# Substitutions in an antibody Fv modelled against a Streptomycetaceae helicase associated domain

Target, from a Streptomycetaceae helicase associated domain-containing protein: APLGAFERGVAALAQYKAREGSVTVPRGHVERLEDGSEVKLGVFLSNSKSRRAKLTADRLQALAGLGLEWAAQEGAA

Starting antibody Fv, heavy and light variable domains: VH: QVQLVQSGAEVKKPGSSVKVSCKASGGTLSSYIVSWVRQAPGQGLEWMGGIISKYNVINYAQKFQGRVTITADESTSTAYMELSSLRSEDTAVYYCARDLSPEERLALAYWGRGTLVTVSS VL: DIQMTQSPSTLSASVGDRVTITCRASEGISNRLAWYQQKPGKAPKLLIYKASTLQSGVPSRFSGSRSGTEFTLTISSLQPDDFATYYCQQSRLNHATFGGGTKVEIK

Here is the predicted structure of the unmutated complex.
């Protein structure tokens, strides 16, 4: 099945991290995936952070696993 | 209740690679961290790394970075661990384990029975 | 990297004894600490997570506590089934580290 929007955001972050060695992404950054599609990665990350309390536990775990410290912190609600 | 079934014991020569499988039944691996933990004879537990297969998010312990590859196949609910450039000190039982829940990250509630890998010349 | 120093490495005890096992983290890990029991030839079994929460099916004689970076597993009255090796494991951040283990032997 095709990836949903969140899964594409995670894939874009993983690709960015592999290339740049960092998960600090400029707000306006757009990441191009191998299938040619584009992800507004900076916006994805900003929105995910601001809406942290609404993320499911598995989505938070995925983001924390890529090294986003705000996703790994306890007490987010 | 999930059960983790691991592939059988292997005997390997130094310099080769081994790939161990871990298949879930009675449950899913998809949204959980599936970890690989090894234990050399008479020694303690070492976490090697883990994967969230739904997102293909993979982390490795620093000691194994560059030698271990962890993958998963969603269609068969199976995780894999491949360790390359084997040496005699890699002789160990290799366990797969799954999280209790996504909220309880790396609280390893479900374990396979282990796979003995023996590296000898 | 977070180091887990577990002590003692071996402990001799009798049925009925109060047993205490300690782990110290090299830096703050909040409550991200689990305890496991392992018997020879078997996979580890989760006893406690979040430092003090008992896993389902684990007898109430097991308890966990935290003081700063020091964590303690206590068995209030040791039973024959409790002779085993015990491991702590931190899980702060996206990595895990096990302590060196404590073998609890019959005196």
């Amino acid at each position: 099945a095709p990836l949903g929007a969140f899964e594409r955001g995670v894939a874009a972050l993983a690709q960015y991290k592999a290339r740049e060695g960092s998960v600090t992404v400029p707000r306006g950054h757009v990441e191009r995936l191998e299938d040619g599609s584009e992800v507004k990665l900076g916006v994805f990350l900003s929105n995910s952070k601001s809406r942290r309390a609404k993320l499911t536990a598995d989505r938070l775990q995925a983001l924390a696993g890529l090294g986003l410290e705000w996703a790994a912190q306890e007490g987010a609600a | 209740q999930v059960q983790l079934v691991q592939s059988g014991a292997e005997v390997k020569k130094p310099g080769s690679s081994v790939k161990v499988s871990c298949k879930a039944s009675g449950g899913t691996l998809s949204s959980y961290i599936v970890s690989w933990v090894r234990q050399a004879p008479g020694q303690g537990l070492e976490w090697m790394g883990g994967i969230i297969s739904k997102y293909n998010v993979i982390n490795y312990a620093q000691k194994f970075q560059g030698r271990v590859t962890i993958t998963a196949d969603e269609s068969t609910s199976t995780a894999y661990m491949e360790l390359s450039s084997l040496r005699s000190e890699d002789t160990a039982v290799y366990y797969c384990a799954r999280d209790l829940s996504p909220e309880e990250r790396l609280a390893l509630a479900y374990w396979g029975r282990g796979t003995l890998v023996t590296v000898s010349s | 990297d977070i180091q887990m120093t577990q002590s003692p490495s071996t402990l001799s005890a009798s049925v009925g004894d109060r047993v205490t096992i300690t782990c110290r983290a090299s830096e703050g890990i909040s409550n991200r600490l689990a305890w496991y029991q392992q018997k020879p030839g078997k996979a580890p079994k989760l006893l406690i997570y979040k430092a003090s929460t008992l896993q389902s099916g684990v007898p109430s004689r097991f308890s966990g506590s935290r003081s700063g970076t020091e964590f303690t597993l206590t068995i209030s009255s040791l039973q024959p089934d409790d002779f085993a090796t015990y491991y702590c494991q931190q899980s702060r951040l996206n990595h895990a580290t096990f302590g060196g283990g404590t073998k609890v032997e019959i005196k």

The site was largely helical, comprising target residues A57 to L66, the following stretch to E74, and a patch formed by F6, E7 and V10. The heavy-chain CDRs covered most of it, while the light chain lay near target G65 and E74. Residues were numbered sequentially along each chain, not by an antibody scheme.

All structures and binding outcomes were computed, and none was measured. Each mutant was compared with the baseline, the best design up to that point.

## Heavy-chain P102R

Relative to the baseline, heavy-chain P102R greatly weakened the predicted association with the target. The CDR-H3 proline had packed against target A57 and D58, whereas arginine only grazed them, and heavy-chain Y55 also lost contact with target V10. A compact, rigid ring probably suited this spot better than a long side chain, even one opposite in charge to D58.

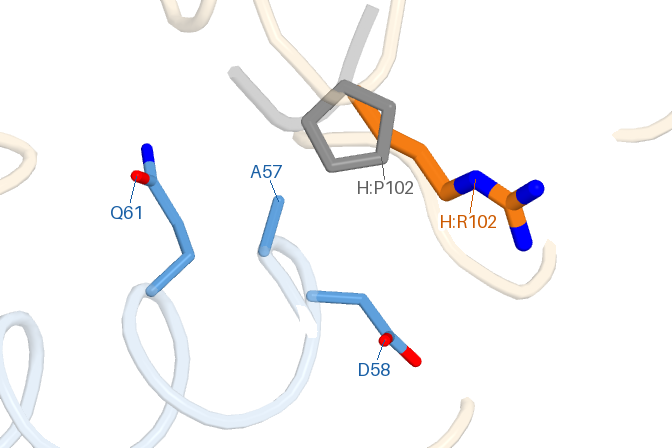
Heavy-chain P102R beside target A57, D58 and Q61, with the old side chain gray, the new one orange and target residues blue. Each close-up shows one of several predicted models, with close polar atoms joined by dashes; the text counts only contacts that most of the models share.

## Heavy-chain I33T

With heavy-chain I33T, the Fv ended up binding far worse in the prediction. The CDR-H1 isoleucine had packed against target Q61, and the threonine mutant could not be placed on the target with confidence. The smaller, more polar residue may have given too little cover to the glutamine's aliphatic stem.

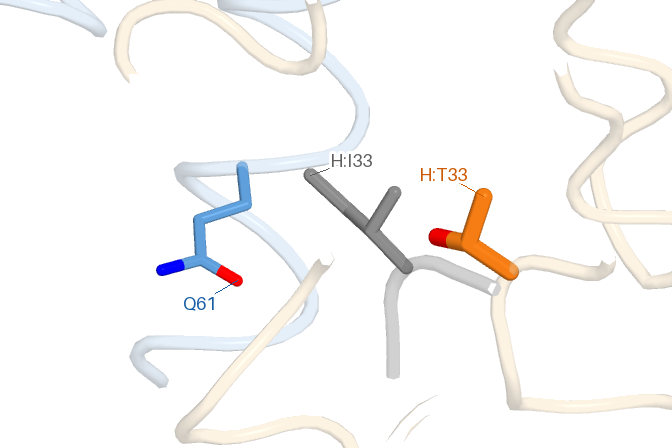
Heavy-chain I33T beside target Q61.

## Heavy-chain R105K

Computationally, the Fv carrying heavy-chain R105K bound much less favorably than the baseline. The CDR-H3 arginine had contacted target Q61 and A72 and hydrogen-bonded to the backbone of A71. Lysine retained only the Q61 contact. Because the charge was conserved, the loss pointed to the reach and hydrogen-bonding geometry of the guanidinium group.

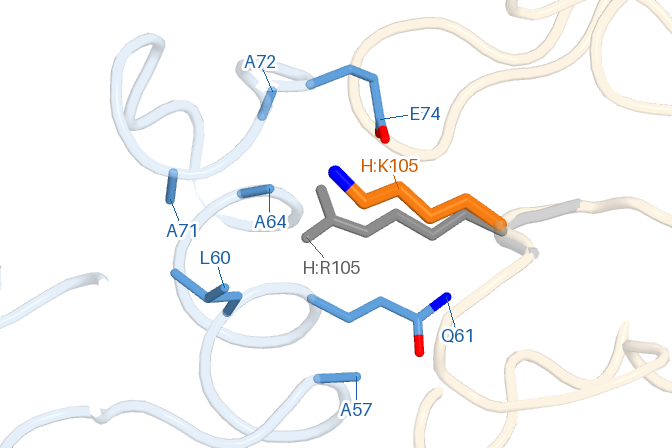
Heavy-chain R105K with target A57, L60, Q61, A64, A71, A72 and E74.

## Heavy-chain K54Y

Modelled with the target, the heavy-chain K54Y mutant appeared to be a much weaker binder. The CDR-H2 lysine had formed a salt bridge with target D58, and with tyrosine no reliable binding arrangement emerged. Loss of the charge pair was a plausible cause, although the bulk of the ring could also have contributed.

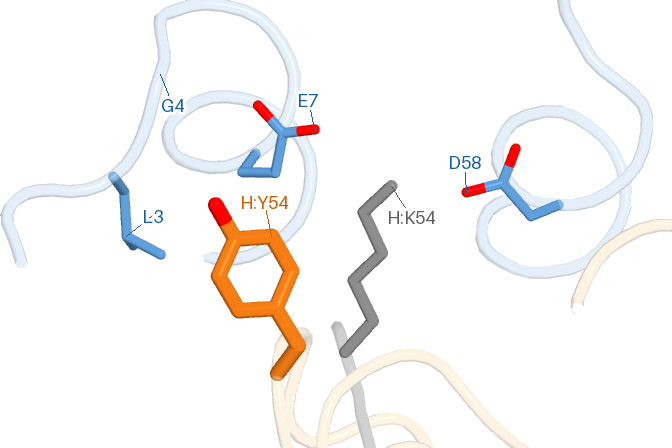
Heavy-chain K54Y with target L3, G4, E7 and D58.

## Heavy-chain Y55M

The heavy-chain Y55M mutant was dropped, its predicted binding being far poorer. This CDR-H2 tyrosine had lain against target F6, E7, V10, D58, R59 and A62 and hydrogen-bonded to D58. The methionine mutant had no dependable placement, suggesting that a flexible hydrophobic chain could not replace a broad ring spanning two helices.

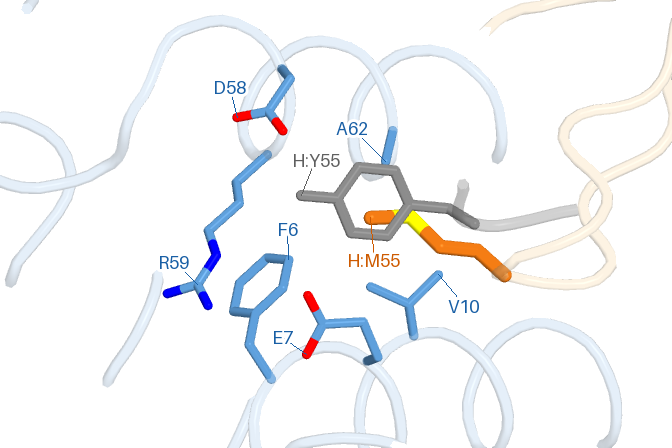
Heavy-chain Y55M with target F6, E7, V10, D58, R59 and A62.

## Light-chain R32N

For light-chain R32N, the predicted effect on binding was neutral. The CDR-L1 arginine had formed a salt bridge with target E74, which the shorter, uncharged asparagine scarcely reached. This pairing with a loop residue apparently contributed little, perhaps because water competes well for exposed charges. The starting design remained the baseline.

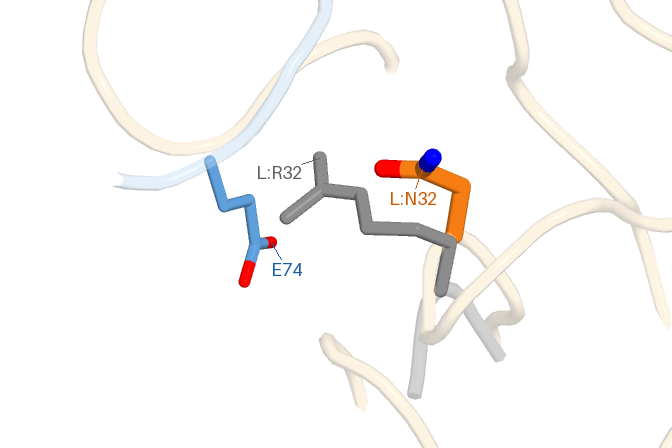
Light-chain R32N beside target E74.

## Light-chain N94L

Light-chain N94L strengthened the predicted association relative to the baseline. The CDR-L3 asparagine had rested against target G65 alone, while leucine extended to Q61 and A64 as well. Heavy-chain S31 also gained a backbone hydrogen bond to target Q61. Wider nonpolar coverage of the helix may have helped in this background, and the mutant became the baseline.

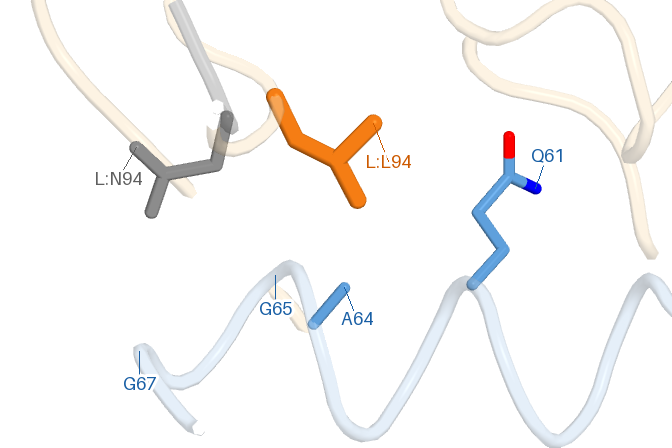
Light-chain N94L with target Q61, A64, G65 and G67.

## Heavy-chain D99N

With heavy-chain D99N, the Fv was predicted to bind better. The CDR-H3 aspartate had made only marginal contact with target Q61, whereas asparagine hydrogen-bonded to it. Heavy-chain P102 also came against Q61, while heavy-chain V57 lost target A62. An amide can both donate and accept hydrogen bonds, which probably made it a better partner for glutamine. The substitution was carried forward alongside light-chain N94L.

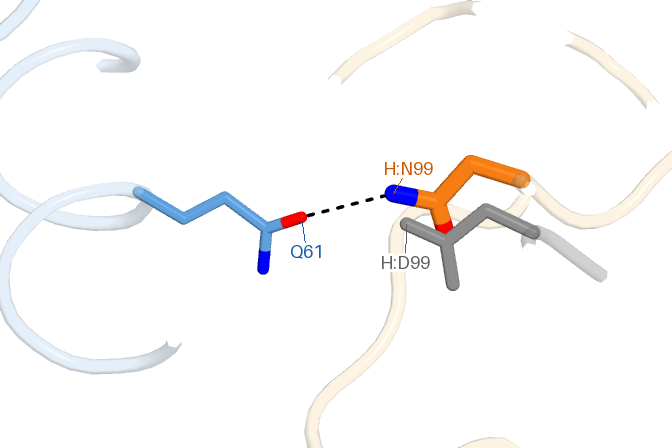
Heavy-chain D99N beside target Q61.

## Heavy-chain N59Y

In the computed comparison, heavy-chain N59Y bound less favorably than the baseline. The CDR-H2 asparagine had hydrogen-bonded to the backbone of target G65. Tyrosine lay against that glycine without forming the bond, so surface contact seemed an incomplete replacement for the polar interaction.

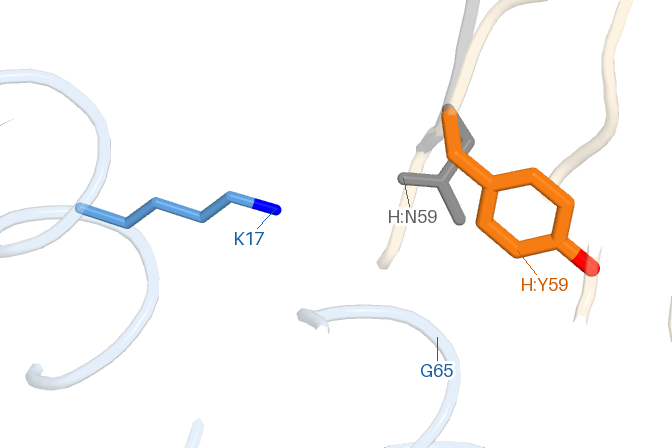
Heavy-chain N59Y with target K17 and G65.

## Heavy-chain N59G

The modelled heavy-chain N59G mutant appeared to be a far weaker binder. Glycine lost the bond to target G65 and made no persistent contact of its own. Elsewhere, heavy-chain R105 regained contact with target Q61, and light-chain R32 lost its salt bridge with target E74. The results at position 59 suggested an order: a hydrogen bond was best, packing alone was poorer, and an empty space was worst.

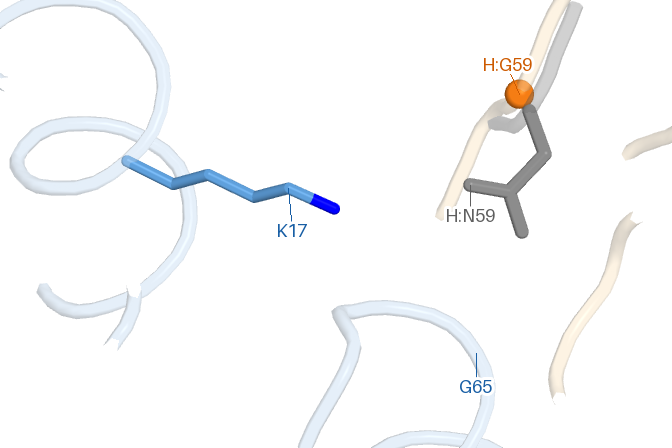
Heavy-chain N59G with target K17 and G65.

## Light-chain L94N

The light-chain L94N mutant, a return to the original residue, was kept because its predicted binding was better. Asparagine gave up leucine's contacts with target Q61 and A64 but stayed against G65 and now hydrogen-bonded to its backbone. Heavy-chain R105 also packed against target Q61.

Leucine had thus been favored with heavy-chain D99, and asparagine with heavy-chain N99. The new backbone bond, absent from the starting design, could account for the reversal, although variability between predictions could not be excluded. The new baseline retained only heavy-chain D99N.

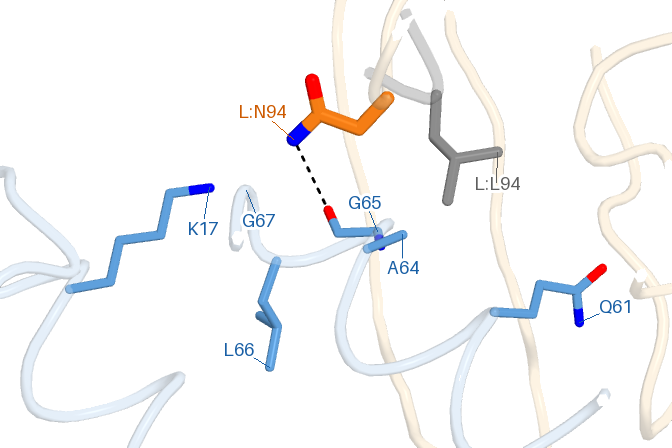
Light-chain L94N with target K17, Q61, A64, G65, L66 and G67.

## Light-chain L93G

The predicted effect of light-chain L93G was neutral, and the baseline was unchanged. The CDR-L3 leucine had rested on target G67 and E69, and glycine kept no stable contact. Packing against this part of the site therefore appeared dispensable.

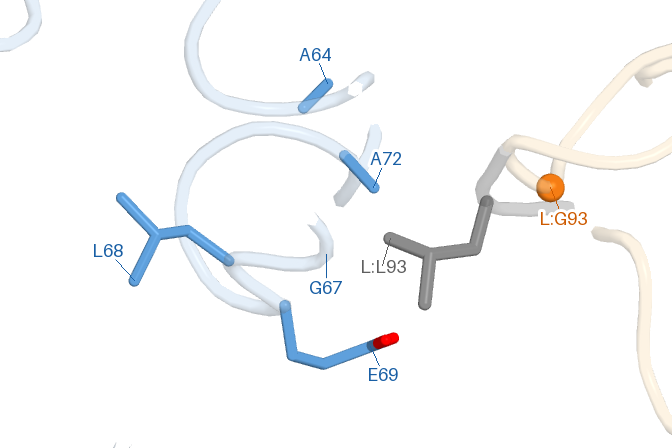
Light-chain L93G with target A64, G67, L68, E69 and A72.

## Light-chain R92K

Relative to the baseline, light-chain R92K did not appreciably alter the predicted association and was not adopted. The CDR-L3 arginine had formed a salt bridge with target E69, whereas lysine merely brushed target A72. As with light-chain R32N, removing one charge pair on this side of the interface seemed to cost little.

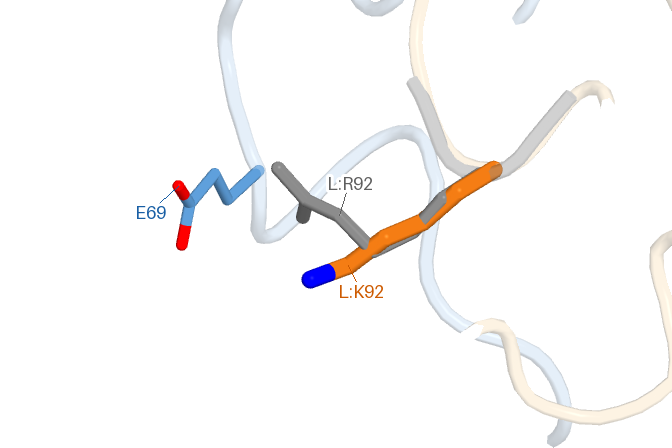
Light-chain R92K beside target E69.

## Light-chain N94Y

With light-chain N94Y, the Fv ended up binding worse in the model. Tyrosine covered target Q61, A64 and G65, as leucine had, but lacked asparagine's bond to the G65 backbone. Heavy-chain R105 left target Q61 and A71, instead bonding to the A72 backbone and pairing with E74. Light-chain R92 lost its salt bridge with target E69. Both the missing G65 bond and the displaced arginine may have contributed.

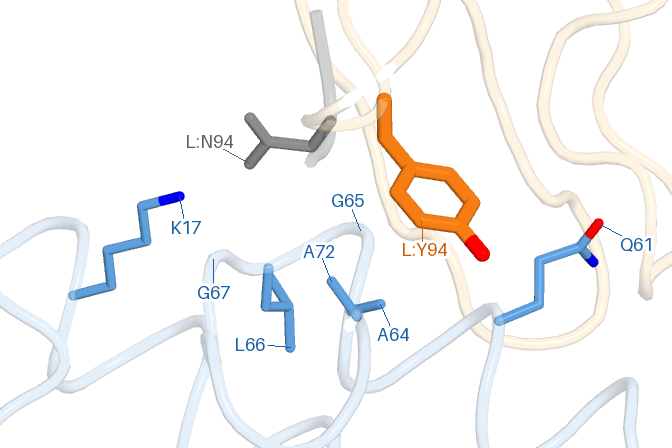
Light-chain N94Y with target K17, Q61, A64, G65, L66, G67 and A72.

## Heavy-chain Y55W

Computationally, heavy-chain Y55W bound comparably to the baseline, in which tyrosine contacted target F6, E7, D58 and A62. Tryptophan preserved these contacts and the hydrogen bond to D58 and added target V10 and R59, while light-chain N31 gained contact with target E74. The patch apparently accommodated a larger ring without rewarding it, and tyrosine was retained.

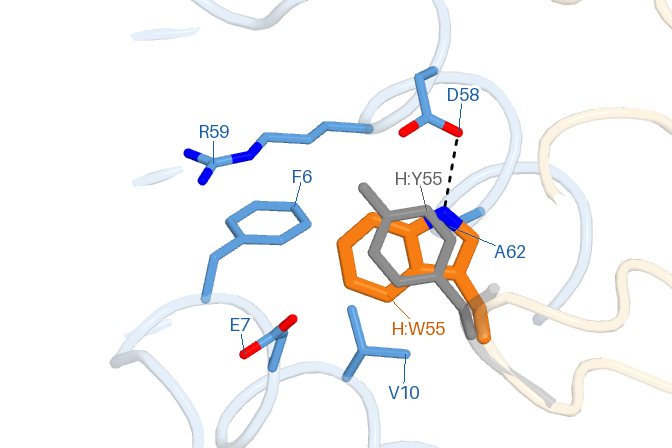
Heavy-chain Y55W with target F6, E7, V10, D58, R59 and A62.

## Heavy-chain Y32D

Modelled in the complex, the heavy-chain Y32D mutant seemed a much weaker binder. The CDR-H1 tyrosine had only skimmed target Q61, and aspartate made no lasting contact. However, heavy-chain N99 lost its bond to Q61, and heavy-chain P102 lost target A57 and D58. New interactions, from heavy-chain S31 to target D58 and from light-chain N94 to the target Q61 backbone, did not compensate. The tyrosine may have supported CDR-H3, or the added negative charge may have been unfavorable.

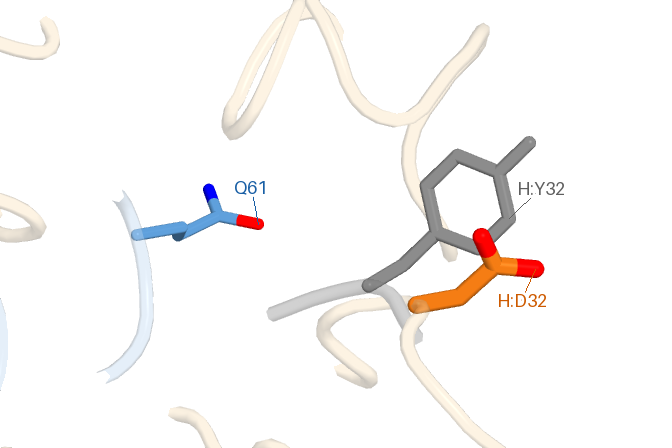
Heavy-chain Y32D beside target Q61.

## Heavy-chain Y55F

The heavy-chain Y55F mutant brought neither gain nor loss in predicted binding and was not adopted. Phenylalanine kept the tyrosine's packing and also reached target V10 and R59, but it could not hydrogen-bond to target D58. The ring therefore appeared to matter more than the hydroxyl.

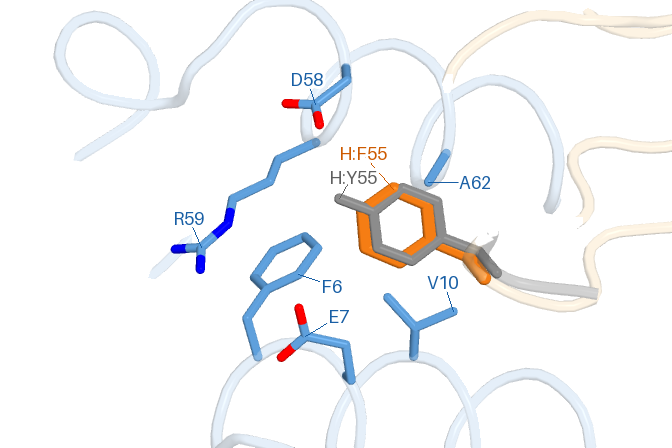
Heavy-chain Y55F with target F6, E7, V10, D58, R59 and A62.

## Heavy-chain Y55D

For heavy-chain Y55D, the predicted effect was strongly unfavorable. The ring that had covered target F6, E7, D58 and A62 was gone, and the model found no convincing position for the Fv. Repulsion from the acidic E7 and D58 was possible, but uncharged methionine had also fared badly, so loss of the aromatic surface was the simpler explanation.

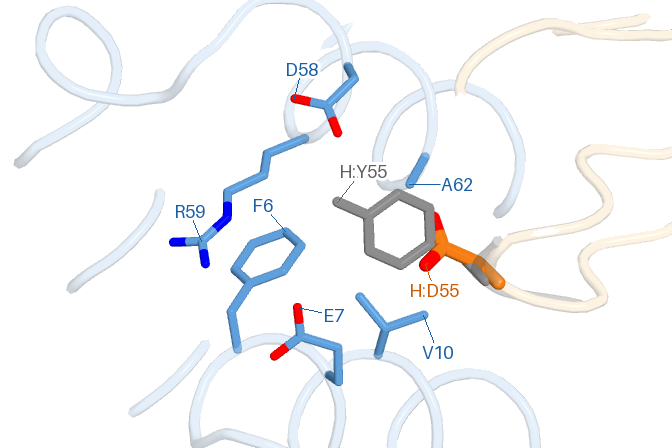
Heavy-chain Y55D, overlaid on the baseline's pose, with target F6, E7, V10, D58, R59 and A62.

## The best design and the target's preferences

Best design overall: VH: QVQLVQSGAEVKKPGSSVKVSCKASGGTLSSYIVSWVRQAPGQGLEWMGGIISKYNVINYAQKFQGRVTITADESTSTAYMELSSLRSEDTAVYYCARNLSPEERLALAYWGRGTLVTVSS VL: DIQMTQSPSTLSASVGDRVTITCRASEGISNRLAWYQQKPGKAPKLLIYKASTLQSGVPSRFSGSRSGTEFTLTISSLQPDDFATYYCQQSRLNHATFGGGTKVEIK

This design differed from the start only by heavy-chain D99N. Its interface was modelled with confidence, and its predicted binding was far better than that of the starting Fv.

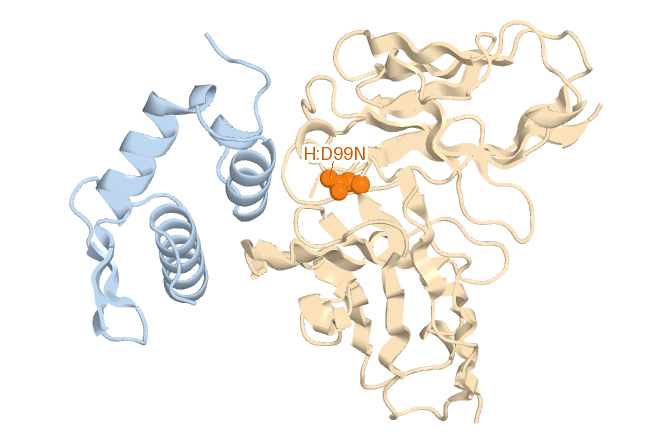
The whole final complex, with the target pale blue, the Fv pale orange and the heavy-chain D99N side chain as orange spheres.

The predictions favored an interface centered on target D58, Q61 and G65. Around Q61, they favored an amide at heavy-chain 99, isoleucine at heavy-chain 33, and an arginine at heavy-chain 105 that also reached the target A71 backbone. Around D58, they favored lysine at heavy-chain 54 and proline at heavy-chain 102. The patch between target F6, E7 and A62 called for an aromatic ring at heavy-chain 55, where tyrosine, phenylalanine and tryptophan served about equally. The G65 backbone was best met by asparagines at heavy-chain 59 and, once heavy-chain N99 was present, at light-chain 94.

Light-chain positions 32, 92 and 93, facing target G67, E69 and E74, each tolerated the single substitution tried. The predictions argued against non-aromatic residues at heavy-chain 55, aspartate in place of heavy-chain Y32, lysine in place of heavy-chain R105, and trading the hydrogen bonds to target G65 for bulkier packing.